The target is a bacterial DUF1801 domain-containing protein.

Target sequence: MKSVEVDKYLADLDPDRKAALETIRSLIFDTIPGVVETMKYRMPTYELEDVVCAVASQKHYMSLYMDTFLVEKYRSTLGNLDIGKSCIRFKRINDLPLNIVKKILVETVKRKGRA

Starting binder sequence: MKKTKEEKLLEKEYEFQKGIKDEESAYKIAKEVIDELYPEEKEEYEKVLKNFNFKDYTVDEFIEELEKSKYSKELKKFLLNLFEVYLWVSIKNQ

Here is the predicted structure of the unmutated complex.
Amino acid sequence: MKSVEVDKYLADLDPDRKAALETIRSLIFDTIPGVVETMKYRMPTYELEDVVCAVASQKHYMSLYMDTFLVEKYRSTLGNLDIGKSCIRFKRINDLPLNIVKKILVETVKRKGRA
Amino acid sequence: MKKTKEEKLLEKEYEFQKGIKDEESAYKIAKEVIDELYPEEKEEYEKVLKNFNFKDYTVDEFIEELEKSKYSKELKKFLLNLFEVYLWVSIKNQ
């Protein structure tokens, strides 16, 4: 079930940012049955018992926080994106390879002993 | 052969994902990097970091404080990466 607090967060974003984060939101719910959506540290956060990922709209980019090991594993396939240690930074949704994001989500849940 | 500044910086970046547990450990890592690799910026570091509040800043507020500093582009990027790992660890530990 979608969080009212995340709905409010998204509603306050510029249209481009709202659409981008809604695309990622839909991918997460489609990929992880039973995922719980909440707000932590002022960011939409997604949990299946443990935290799976978080996402935020910053002034000049969007941040997608994911498992540190898996971000590094897939670094070469994430294109020319600005990749921190646990953070994939992107300016436009079309720059984010959603098939790779989905793989990371699946593997994160699998590593925690969940299908 | 001796390691370059870039190689030493990369080693520190690898280490902080293992060492960050709280605001104090993040601050300590930042201080170590500046003392060892950016000693010419030490006075600016002490001025700017006294005003940083890792636990209360958003990413945008942290970037604004970095832009007020005279830190090099490489050091600013390192500190932003450090801050975002701190946030991720904090989210996971909540």

All structures and binding outcomes here are computed predictions, not measurements.

## Trial 1

The starting design, as parent, received Ala26Phe, Glu41Asn and Leu49Ile, at positions without steady target contact. Its predicted grip loosened. The new residues made no lasting contact either, but binder Glu84 lost its hydrogen bond to target Ser63, suggesting an indirect effect.

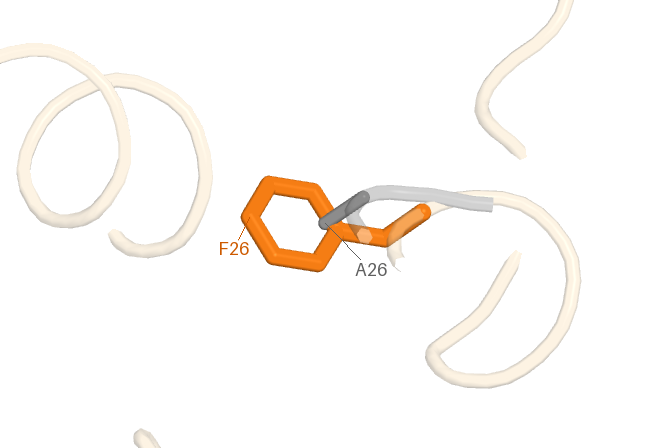
Ala26Phe, with the old binder overlaid on the new pose, old side chain gray and new orange; target residues, blue in close-ups, are too distant to appear. In every panel, a dashed line is a polar contact in that particular model; only those that persist from model to model count as bonds in the text.

## Trial 2

Glu13Asp changed a residue grazing target Lys85, and Gln94Glu one lying against target Lys40 and Tyr41. With both applied, predicted binding was maintained. Asp13 settled against Lys85 while Glu94 kept only Tyr41, perhaps an even trade.

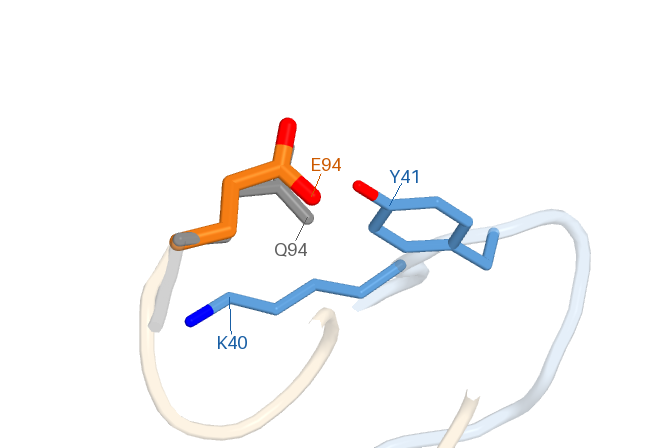
Gln94Glu beside target Lys40 and Tyr41.

## Trial 3

Glu13Trp was paired with Ile91Glu; in helix 5, Ile91 had nestled among target Lys40, Tyr41, Met43 and Val51. Predicted affinity fell sharply. No reliable bound arrangement emerged. Burying a charge in that largely nonpolar patch was a plausible cause, though the bulky tryptophan could have contributed.

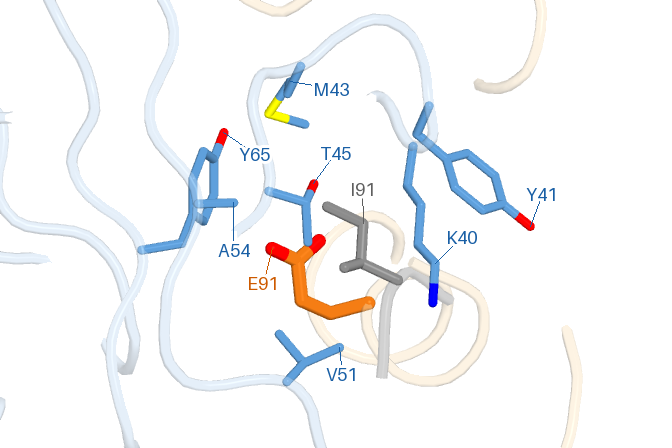
Ile91Glu overlaid on the earlier pose, near target Lys40, Tyr41, Met43 and Val51.

## Trial 4

The binder was altered by Asp60Met and Lys77Arg. Asp60 had touched target Gln58 and hydrogen-bonded to the Lys59 backbone; Lys77 had formed a salt bridge with target Asp82. The modelled grip weakened. Arg77 preserved the bridge, but Met60 held only Gln58, and binder Ile91 slipped off target Lys40 and Met43. Those losses may have outweighed new polar contacts from binder Glu67.

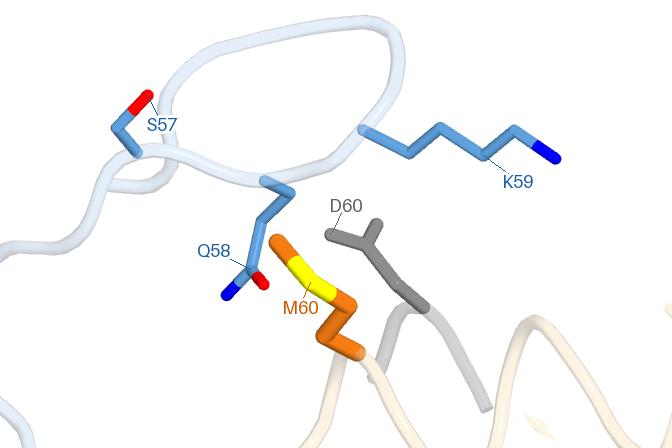
Asp60Met beside target Gln58 and Lys59.

## Trial 5

Lys77Gln replaced the partner of target Asp82, and Leu87Val shortened a residue resting on target Met43. Binding was predicted to hold roughly steady. The salt bridge vanished, but so did likely repulsion from target Arg89. Val87 met target Tyr41 and Tyr65 instead, and new backbone hydrogen bonds to Tyr41 may also have compensated.

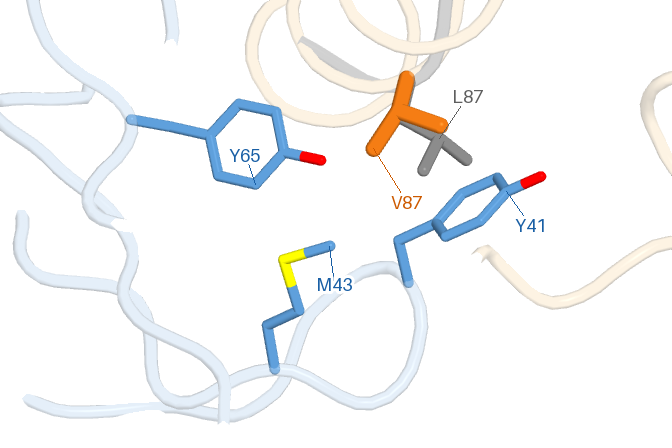
Leu87Val among target Tyr41, Met43 and Tyr65.

## Trial 6

Leu80Met changed a residue leaning on target Arg89, while Gln94Glu revisited the contact with target Lys40 and Tyr41. Predicted affinity went down. Met80 only brushed Arg89 and target Tyr61, Glu94 again lost Lys40, and binder Glu84 lost hydrogen bonds to target Ser63 and Tyr65. Since Gln94Glu had been tolerated in trial 2, methionine was the likelier cause.

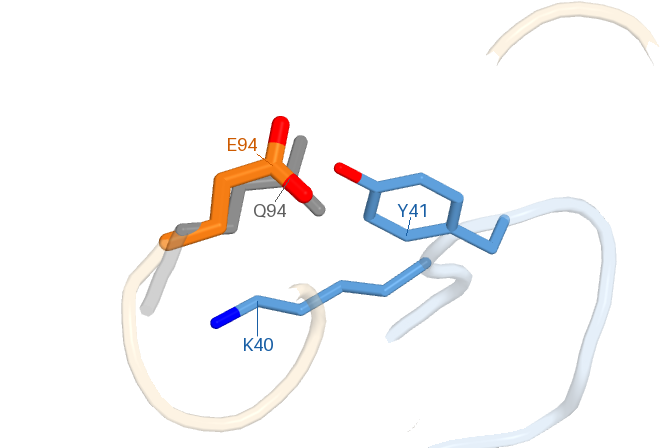
Gln94Glu near target Lys40 and Tyr41.

## Trial 7

Asp60Ile and Leu80Arg replaced the residues against target Gln58 and Lys59, and against target Arg89, respectively. The computed grip slackened. Ile60 touched target Met43 and Gln58 but gave up the Lys59 backbone hydrogen bond. Arg80 took over the Asp82 salt bridge from binder Lys77 while bringing positive charge beside Arg89. Either change could have been costly.

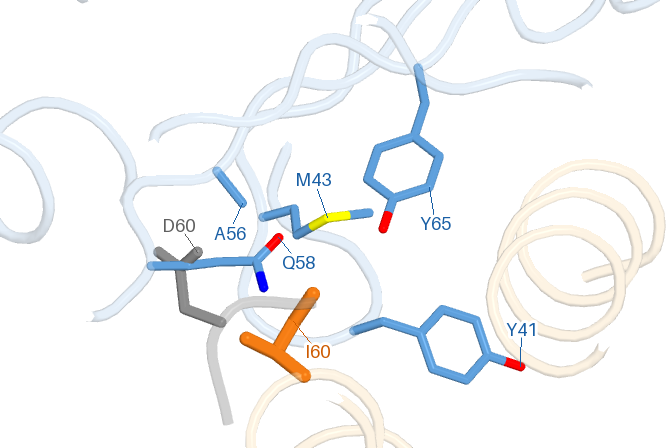
Asp60Ile, with the old binder overlaid on the new pose, near target Met43 and Gln58.

## Trial 8

Asp56Gln, Asp60His and Ser90Met came together. Asp56 had skimmed target Arg42, Asp60 had held Gln58 and Lys59, and Ser90 had touched Tyr41. Predicted binding was essentially unchanged. Gln56 made no steady contact, and Met90 stayed on Tyr41. Unlike methionine or isoleucine, His60 kept the hydrogen bond to the Lys59 backbone, possibly explaining the tolerance.

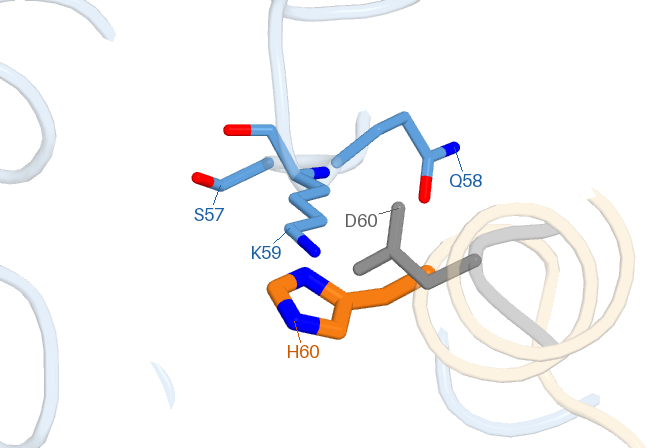
Asp60His beside target Gln58 and Lys59.

## Trial 9

Tyr14Glu, in helix 1, changed a residue just reaching target Lys85, and Ser90Met again changed the neighbor of target Tyr41. Predicted affinity rose, and this variant became the parent. Glu14 formed a salt bridge with Lys85, while Met90 lay against Tyr41. The new polar pairing seemed the likelier contributor, since Met90 had brought no clear gain in trial 8's combination.

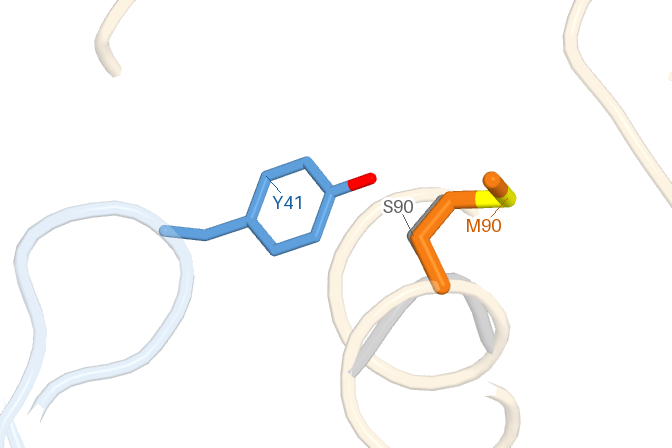
Ser90Met against target Tyr41.

## Trial 10

The new parent received Asp56His, at the fringe of target Arg42, and Glu84Tyr. Glu84 had hydrogen-bonded to target Tyr61, Ser63 and Tyr65 and paired with Arg89. The predicted grip loosened drastically, and no dependable pose remained. A large, neutral tyrosine probably could not reproduce the carboxylate's network, although its effect was not isolated.

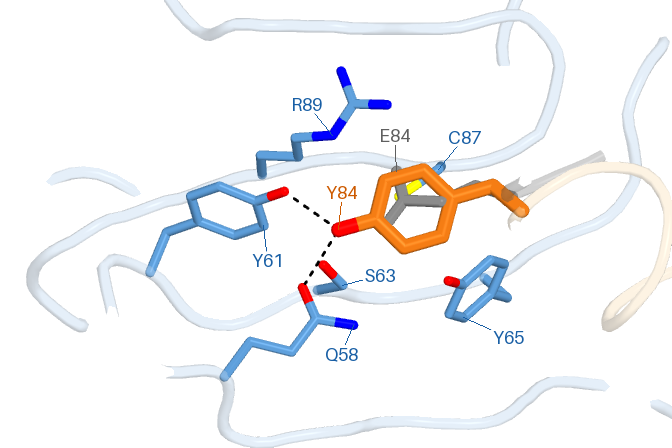
Glu84Tyr among target Tyr61, Ser63, Tyr65 and Arg89.

## Trial 11

Val59Leu enlarged a residue touching target Gln58, and Met90Gly removed the side chain against target Tyr41. With these applied, modelled binding was greatly reduced. Leu59 retained Gln58, but Gly90 scarcely reached Tyr41, and binder Glu84 lost hydrogen bonds to target Ser63 and Tyr65. Glycine may have both thinned the packing and destabilized helix 5; leucine's share remained unknown.

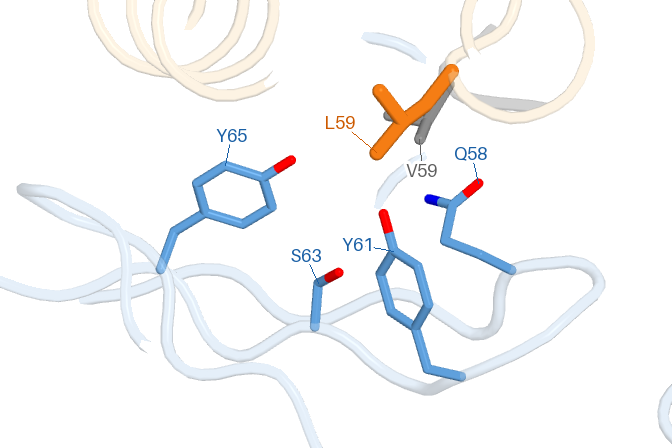
Val59Leu near target Gln58 and Tyr61.

## Trial 12

Gln17His changed the residue against target Thr68, and Ile91Val trimmed the one among target Lys40, Tyr41, Met43 and Val51. Predicted affinity stayed about level. His17 kept Thr68, and Val91 lost only Met43. Unlike glutamate, a smaller hydrophobic residue apparently still suited this patch.

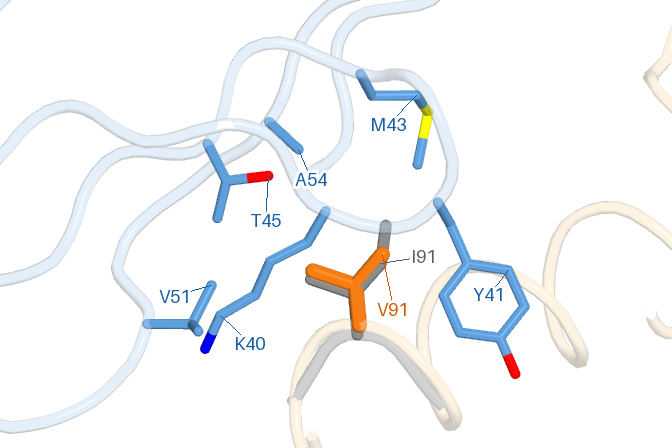
Ile91Val among target Lys40, Tyr41, Met43 and Val51.

## Trial 13

The binder was altered by Lys18Glu, Val85Thr and Lys92Leu. Lys18 had no steady target partner, Val85 had touched target Lys85, and Lys92 had rested on target Val51. The predicted grip tightened, making this the parent. Glu18 remained uninvolved, Thr85 only grazed Lys85, and binder Gln17 gained a hydrogen bond to target Thr68. Leu92 plausibly offered Val51 a better nonpolar partner, but no replacement could be credited alone.

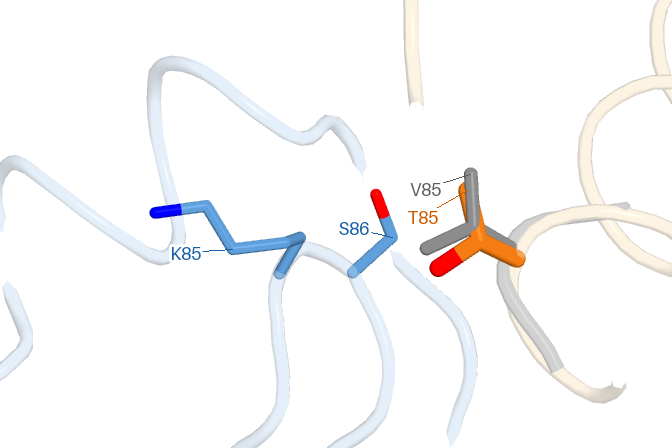
Val85Thr near target Lys85 and Ser86.

## Trial 14

Phe16Pro, Ile63Val and Glu84Tyr replaced, respectively, a marginal neighbor of target Lys85, a contact with target Tyr61, and the partner of target Ser63, Tyr65 and Arg89. Expected binding dropped steeply, with no credible complex. The echo of trial 10 pointed to Glu84Tyr, though proline could also have disrupted helix 1.

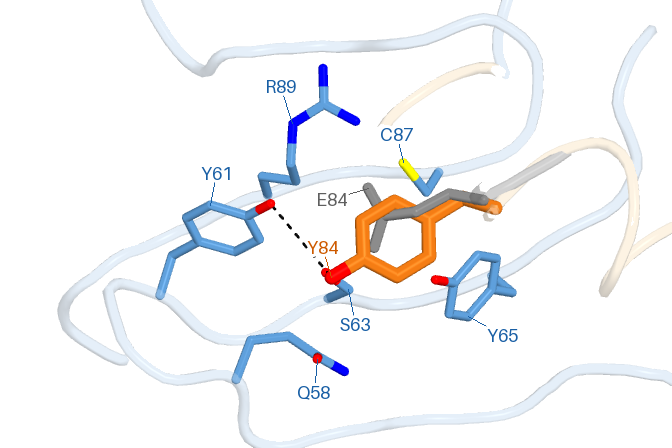
Glu84Tyr surrounded by target Tyr61, Ser63, Tyr65 and Arg89.

## Trial 15

Glu14Asn changed the salt-bridge partner of target Lys85, and Gln17Met a residue hydrogen-bonded to target Thr68 and Ser86. Predicted affinity hardly moved. Asn14 hydrogen-bonded to Lys85, suggesting that a charge was unnecessary there. Met17 touched Thr68 without hydrogen bonding, a loss perhaps offset by new backbone bonds between helix 5 and Ser86.

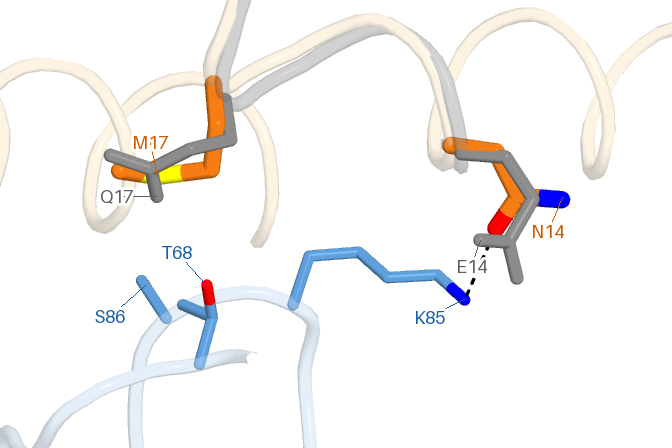
Gln17Met and Glu14Asn near target Thr68, Lys85 and Ser86.

## Trial 16

Glu14Asn, again at target Lys85, was combined with Lys70Pro, in a binder loop without steady target contact. The modelled grip strengthened, and both replacements were kept. Asn14 again exchanged the salt bridge for a hydrogen bond, while Pro70 stayed off the target. The contacts did not explain the gain; proline may have stiffened the loop.

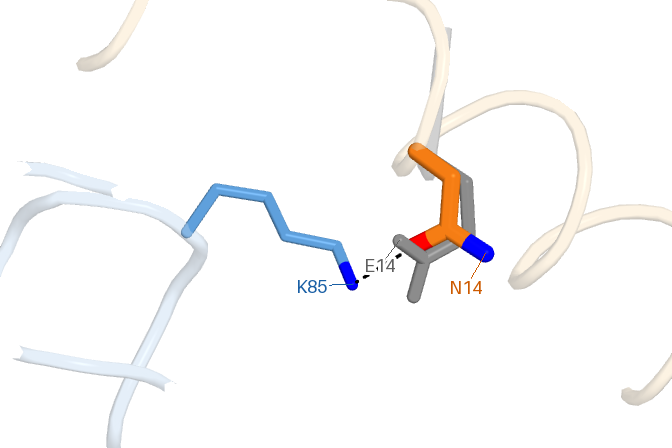
Glu14Asn beside target Lys85.

## What the predictions favored

The best design came from trial 16, with a confidently modelled interface and far better predicted binding than the start. It carried Tyr14Asn, Lys18Glu, Lys70Pro, Val85Thr, Ser90Met and Lys92Leu.

Final binder sequence: MKKTKEEKLLEKENEFQEGIKDEESAYKIAKEVIDELYPEEKEEYEKVLKNFNFKDYTVDEFIEELEKSPYSKELKKFLLNLFETYLWVMILNQ

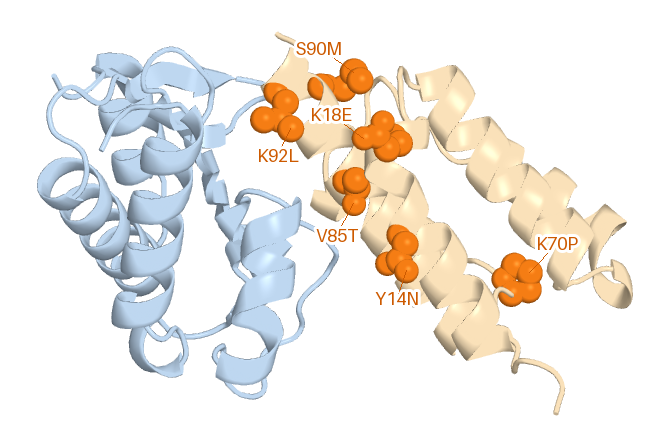
The whole final complex, target pale blue and binder pale orange, with side chains differing from the start as orange spheres.

Binder helix 5 carried most of the interface. The predictions favored glutamate at 84, facing target Tyr61, Ser63, Tyr65 and Arg89, with leucine at 80 against Arg89. They also favored nonpolar side chains toward target Tyr41, Met43 and Val51: leucine or valine at 87, isoleucine or valine at 91, and possibly leucine at 92. Binder Trp88 lay against target Val51, Cys53, Tyr65, Met66 and Ser86, but was never varied.

At the edges, the better-scoring designs offered target Lys85 a polar partner at 14, either asparagine or glutamate, and kept a residue at 60 able to hydrogen-bond to the target Lys59 backbone, either aspartate or histidine.

The predictions argued most against tyrosine at 84, glutamate at 91, glycine at 90 and proline at 16, and less strongly against methionine or arginine at 80 and methionine or isoleucine at 60. Each was tested only alongside other replacements, so these cautions remain inferences.